Student: How can a minibinder grip a surface where hydrophobic side chains lie among charges and exposed backbone? That is the problem with this SnoaL-like domain-containing protein.

Target: MPAAASTNTRSVVEDLLRRIGTGDPEHIAALYADQGDWRLDWPEAEHGRPATPWIRHRSTRADAAAHYRELAEHHLPQQADTEVERILVDGNDAVVLGEIRQTARSTGRAYRARFALHLTVENGLVTRHHVYEDSLAVAQAFETDRA

Starting binder: SKEKDEELYREQKELLKRFLKKSKDPEEKEIIRRILKALEELKRKGEVTYESVMRAINRNGYSELSEELADKVVEIAFKNIPGDGSLKLFRPGI

Folding the sequences together gives this model.
């Protein structure tokens, strides 16, 4: 049972990464449960809403599609070179480790942000998507310069 | 491994050649030709690795390929990940 659960989890995570690579938000979101926990943290109380709308807490499959659509809308598509370094799997949980390498469309800045993506898979669907990342790198990439 | 790197190169090249023949979109055909040229350059220089092949595809128009072709490019990449290598994501997705 534990080995079969881990094999199923890895398969869903690999399918998710494959779909992310093709870039169709609705196709990617189809791997998400209708309701779940999509979390990307930002200290909004201290620093206000950033220019990165996908960095927020959401919960629906439609929100999962919006997440990927917003990523695509705010980056230069030909300059994504994100590296996935490890996939660690334990039962229904997985952690994807790597380094985001993307270029902000609004500023033209390329940035690197190390990340961990915690996924939980239940009944073949993602029910948890928590991103832990170098938020300073991301925020700086999207910060507009003063004249 | 070198075996995985060469297999990736061969499979991506064969896929792209197949789509060059069947595609009815002149813009996609031009992108495919550009990618094929970049891949041949890698082979000529003896620089075929998983990373160099996937970077050549990414930098030469991967984001503008049809969904069907893009999906197959990724499928081949996943099948041929090096034993000690990392997977590349060529679309914004984290």
């Amino acid at each position: 049972m534990p080995a079969a659960a881990s094999t199923n989890t890895r398969s869903v995570v690999e399918d998710l990464l494959r779909r992310i690579g093709t870039g169709d938000p609705e196709h990617i979101a189809a791997l998400y449960a209708d309701q779940g926990d999509w979390r990307l943290d930002w200290p909004e109380a201290e620093h206000g809403r950033p220019a990165t709308p996908w960095i927020r807490h959401r919960s629906t499959r439609a929100d999962a599609a919006a997440h990927y659509r917003e990523l695509a809308e705010h980056h230069l598509p030909q300059q994504a070179d994100t590296e996935v370094e490890r996939i660690l799997v334990d039962g229904n949980d997985a952690v994807v480790l790597g380094e985001i390498r993307q270029t902000a469309r609004s500023t033209g800045r390329a940035y690197r942000a190390r990340f961990a993506l915690h996924l939980t898979v239940e009944n073949g669907l993602v029910t948890r998507h928590h991103v832990y990342e170098d938020s300073l790198a991301v925020a700086q990439a999207f910060e507009t310069d003063r004249a | 491994s070198k075996e995985k790197d060469e297999e990736l190169y061969r499979e991506q090249k064969e896929l792209l050649k197949r789509f060059l023949k069947k595609s009815k979109d002149p813009e996609e055909k031009e992108i495919i030709r550009r990618i094929l040229k970049a891949l041949e350059e890698l082979k000529r220089k003896g620089e075929v690795t998983y990373e160099s092949v996937m970077r050549a595809i990414n930098r030469n128009g991967y984001s503008e390929l049809s969904e069907e072709l893009a999906d197959k490019v990724v499928e081949i990449a996943f099948k041929n990940i090096p034993g000690d290598g990392s997977l590349k994501l060529f679309r914004p997705g984290i």

Tutor: Burying hydrophobic groups is generally favorable, while buried polar groups need partners to replace water. Every structure and binding outcome here comes from computation, not experiment.

Student: What does S63E+L89P+F90M do to the starting binder?

Tutor: It is predicted to weaken binding, so the start remains the working design. All three mutations lie in loops, but neither design is placed reliably on the target, so contacts cannot explain the difference.

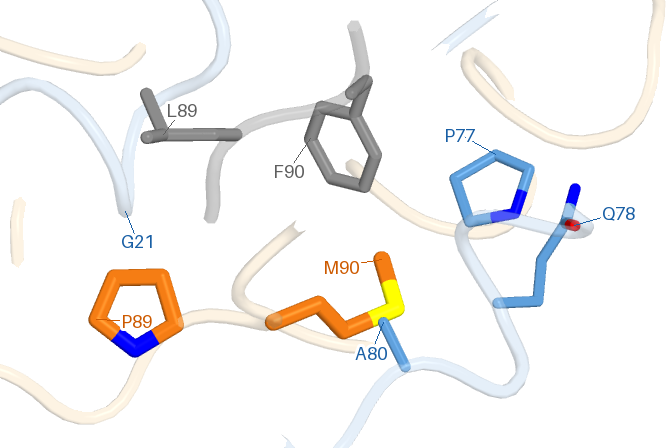
L89P and F90M near target G21, P77, Q78 and A80, with the old binder overlaid on the new pose, old side chains gray, new ones orange and target residues blue. These views use one predicted model apiece and draw its polar contacts as dashes; the text goes by what most predictions agree on, which may be fewer bonds.

Student: And D71K?

Tutor: Predicted affinity is higher, and this becomes the working design. K71, in the binder's fourth helix, rests against target T22. Reversing the charge may help near target D24, though the uncertain starting pose prevents a direct comparison.

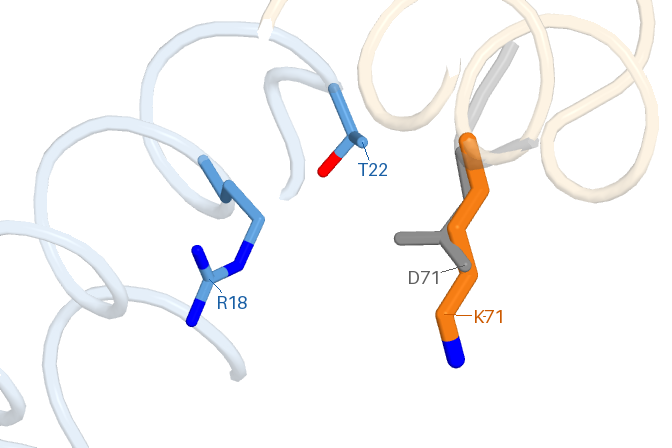
D71K beside target R18 and T22.

Student: What about E67F, on the same helix?

Tutor: The modelled interaction gets much stronger, and the mutation is kept. E67 sits close to target D24, acid against acid, whereas F67 lies against target T22, D24 and H27. The ring probably both removes repulsion and buries surface. Binder K71 largely loses its contact with T22, while L87 gains one with target V84.

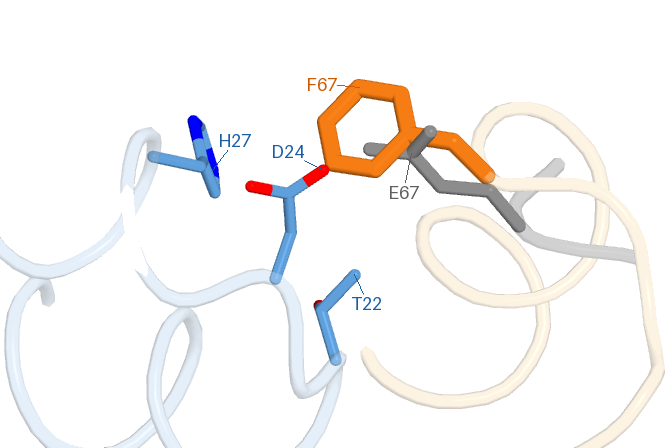
E67F with target T22, D24 and H27.

Student: How does R91G fare?

Tutor: It comes out far behind in the prediction. R91, in the binder's terminal loop, leans on target G21 and G23; glycine only grazes that area. Neighboring P92 trades target H75 and A80 for G23, Y68 and A72, suggesting that the loop resettles without the arginine.

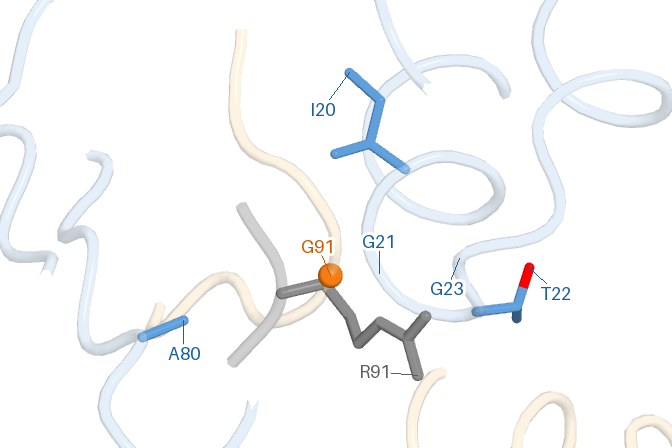
R91G near target I20, G21, G23 and A80.

Student: What happens with K71I+V74A+I94T?

Tutor: Predicted affinity is far lower. In the working design, V74 touches target R18 and G21, loop residue I94 touches target I100 and F115, and K71 hardly reaches T22. The variant has no dependable pose. Lost hydrophobic bulk is a plausible cause, but no single mutation can be blamed.

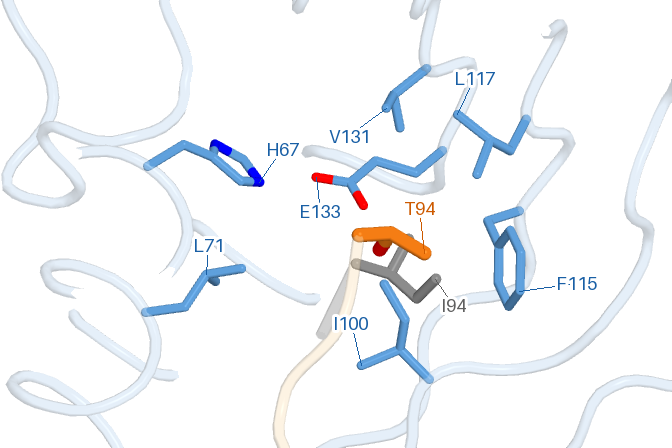
I94T among target H67, I100, F115 and L117.

Student: And A70R?

Tutor: Predicted binding is about unchanged, so A70 stays. On the fourth helix, alanine skims target T22, while arginine hydrogen-bonds to its backbone. The binder's terminal loop gains some contacts and loses others, so the changes may cancel.

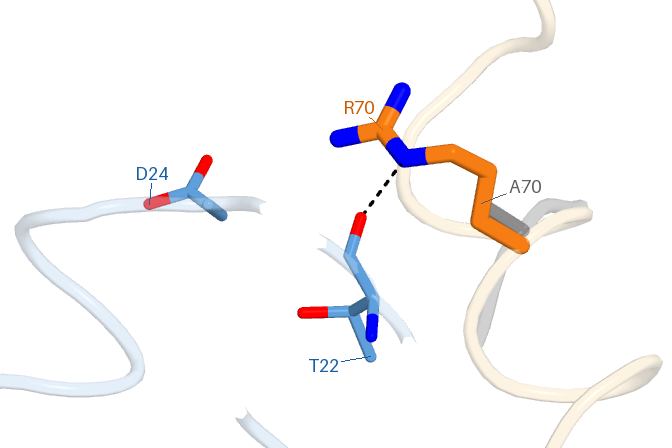
A70R beside target T22 and D24.

Student: What about F67Y+F78H+L87S?

Tutor: This is predicted to impair binding severely. Besides F67's contacts, the working design has F78, on the same helix, against target L17 and R18, and loop residue L87 against target L17 and V84. All three replacements are more polar, which may spoil that packing, but the variant's placement is too uncertain to tell.

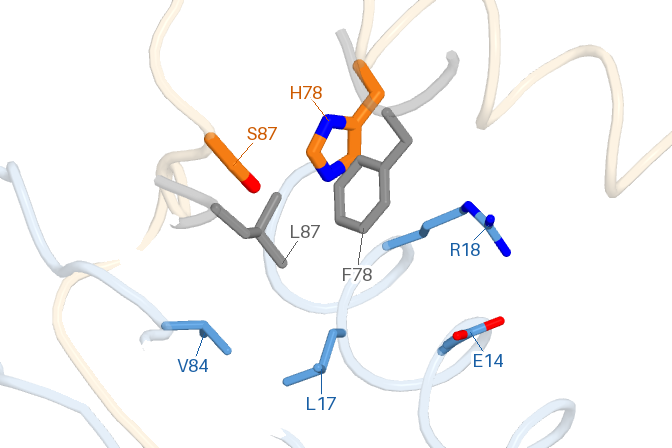
L87S and F78H with target E14, L17, R18 and V84.

Student: How does E51R+K88Y+R91G compare?

Tutor: It comes out far ahead in the prediction and becomes the working design. E51, in the third helix, has no lasting target contact; R51 forms a salt bridge with target D81 and hydrogen-bonds to the backbone of D81 and T82, despite lying near target R101. Loop residue K88 pairs with target D81 and E83 but also sits near that positive R101. Neutral Y88 instead lies against D81 and hydrogen-bonds to the backbone of target A80. G91 again makes only glancing contact.

Student: How does that square with R91G alone?

Tutor: The other mutations may outweigh its cost, or change the loop so that glycine is tolerated. The credit belongs to the combination.

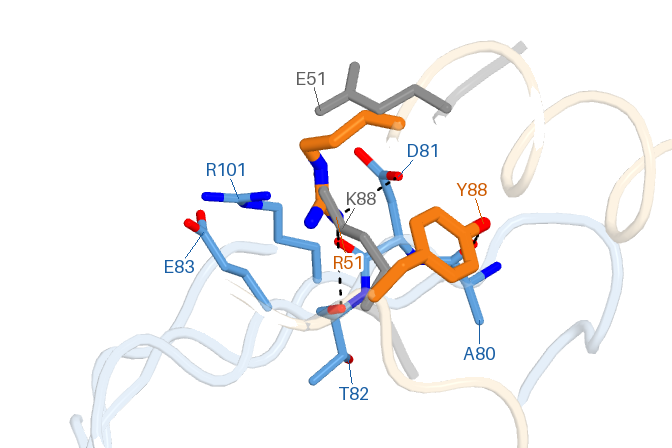
K88Y and E51R with target A80, D81, T82, E83 and R101.

Student: What does L87E do?

Tutor: The modelled interaction gets much weaker. Binder L87 nestles against target L17 and V84 and shares a backbone hydrogen bond with V84; glutamate merely brushes V84. A carboxylate is costly to strip of water, which probably makes it a poor match for this hydrophobic patch.

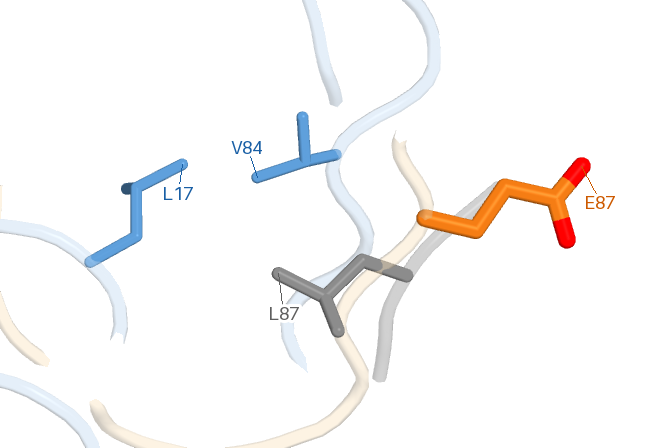
L87E beside target L17 and V84.

Student: And R51K?

Tutor: Predicted affinity is about the same, and R51 stays. Lysine gives up arginine's bonds to target D81 and T82 but forms a salt bridge with target E83. Either positive side chain seems able to find an acidic partner here.

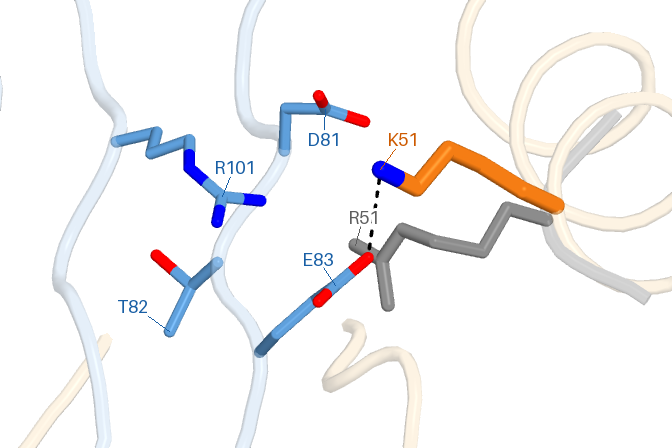
R51K with target D81, T82, E83 and R101.

Student: What happens with F78K?

Tutor: It is predicted to weaken binding sharply. F78 covers target E14, L17 and R18, whereas the lysine variant has no trustworthy pose. Although E14 offers an opposite charge, the patch apparently prefers a broad nonpolar face, and R18 may repel lysine.

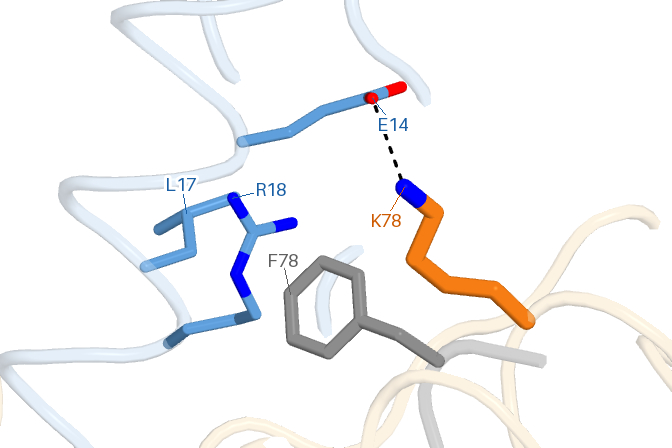
F78K near target E14, L17 and R18.

Student: How about R59D?

Tutor: This variant comes out behind in the prediction. Either residue, on the third helix, scarcely reaches target Q78, so direct contacts do not explain it. An added negative charge might be unwelcome near the target's acidic D81 and E83.

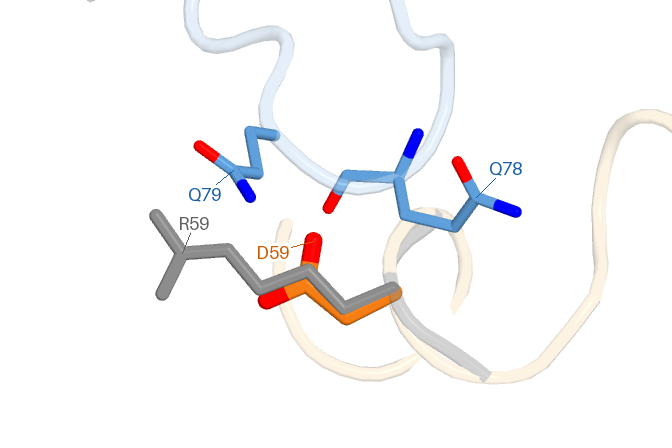
R59D beside target Q78 and Q79.

Student: And Y62T+K71T+I94T?

Tutor: Predicted affinity is much lower. Loop residue Y62 hydrogen-bonds to the backbone of target G21, while the shorter threonine makes no consistent contact. Binder position 71 stays peripheral, and T94 retains contact with target F115 and L117, adding a backbone hydrogen bond to H129. Binder R51 and N58 lose bonds to the target backbone. Those losses and Y62's could matter, but the mutations' effects cannot be separated.

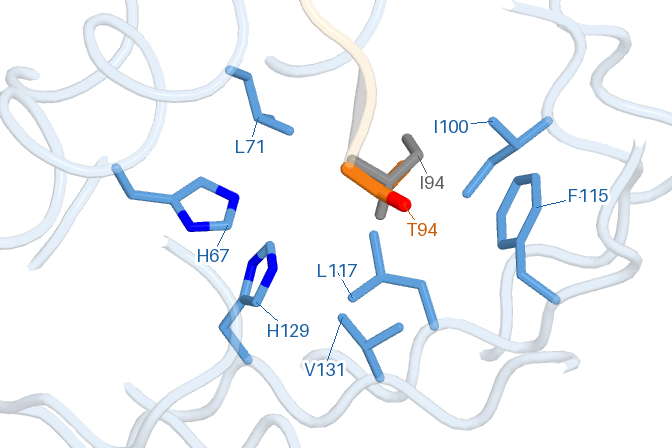
I94T among target H67, F115, L117 and H129.

Student: What does I94Q do on its own?

Tutor: The modelled interaction gets weaker. Glutamine keeps the backbone hydrogen bond to target H67 but loses isoleucine's packing against F115 and L117. That suggests this spot favors a hydrophobic side chain over an amide.

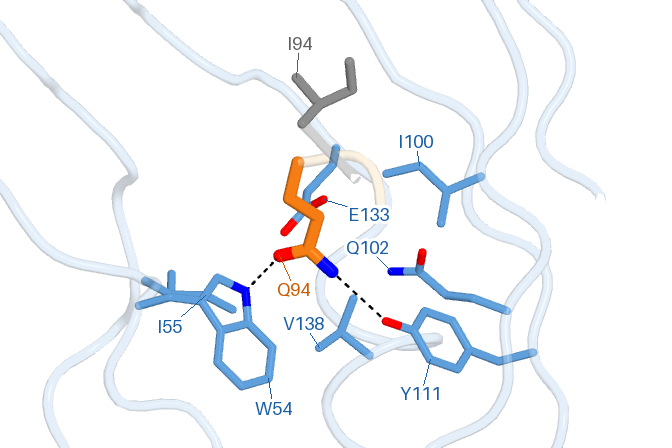
I94Q with target W54, I100, Q102 and Y111.

Student: What about P92N?

Tutor: It comes out roughly level in the prediction, so P92 stays. Both loop residues touch target L71 and A72 and make a backbone hydrogen bond to Q102; asparagine exchanges target Y68 for H75. Proline's ring therefore seems dispensable.

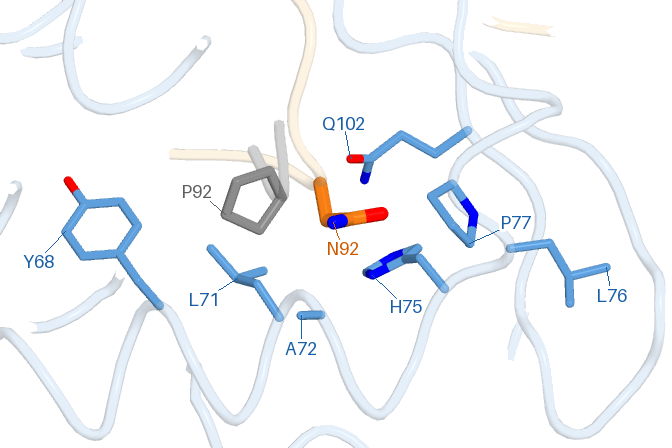
P92N near target Y68, L71, A72, H75 and Q102.

Student: And L87F?

Tutor: Predicted binding hardly changes, and L87 stays. Phenylalanine loses contact with target L17 but preserves both the packing and the backbone hydrogen bond with V84. Set beside L87E, this suggests that hydrophobic character matters more here than exact shape.

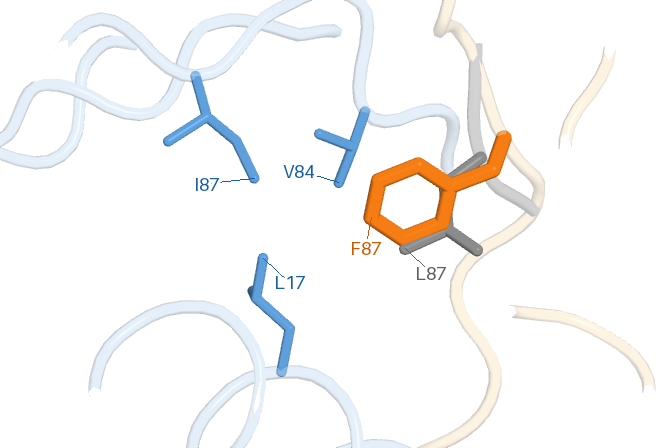
Binder L87F beside target L17, V84 and I87.

Student: Which design ranks best overall?

Tutor: The one carrying E51R+E67F+D71K+K88Y+R91G. Its predicted affinity is far higher than the start's, and its interface is modelled with confidence.

Final binder: SKEKDEELYREQKELLKRFLKKSKDPEEKEIIRRILKALEELKRKGEVTYRSVMRAINRNGYSELSFELAKKVVEIAFKNIPGDGSLYLFGPGI

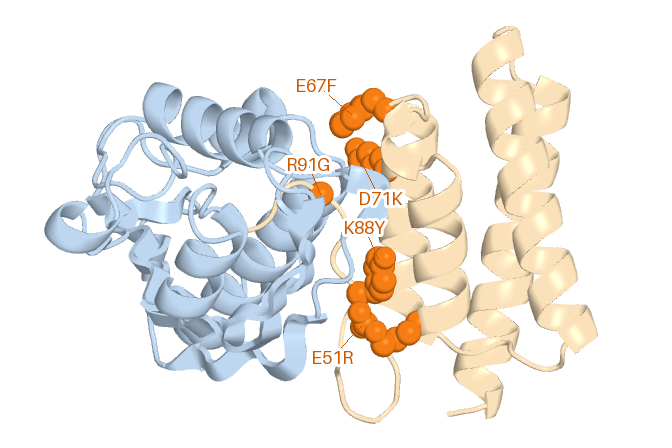
The whole final complex, with the target pale blue, the binder pale orange and side chains that differ from the start as orange spheres.

Student: So what does this target want from a binder?

Tutor: The predictions favor nonpolar side chains along the binder's fourth helix: F67 against target T22, D24 and H27, and F78 against E14, L17 and R18. Binder V74 packs between them, though its contribution is not isolated.

In the terminal loop, they favor leucine or phenylalanine at 87, against target V84, and a hydrophobic residue such as isoleucine at 94, against target F115 and L117. Binder L87 and L89 also pair their backbones with target V84 and T82, while position 92 accepts proline or asparagine.

Around target D81 and E83, they favor arginine or lysine at binder position 51, in combination with Y88 and G91. Binder R55 adds a salt bridge, and N58 and Y62 hydrogen-bond to the target backbone.

The choices to avoid, by these predictions, are acidic residues at binder positions 59, 67, 71 and 87, lysine at 78, glutamine at 94, and glycine at 91 without its accompanying mutations.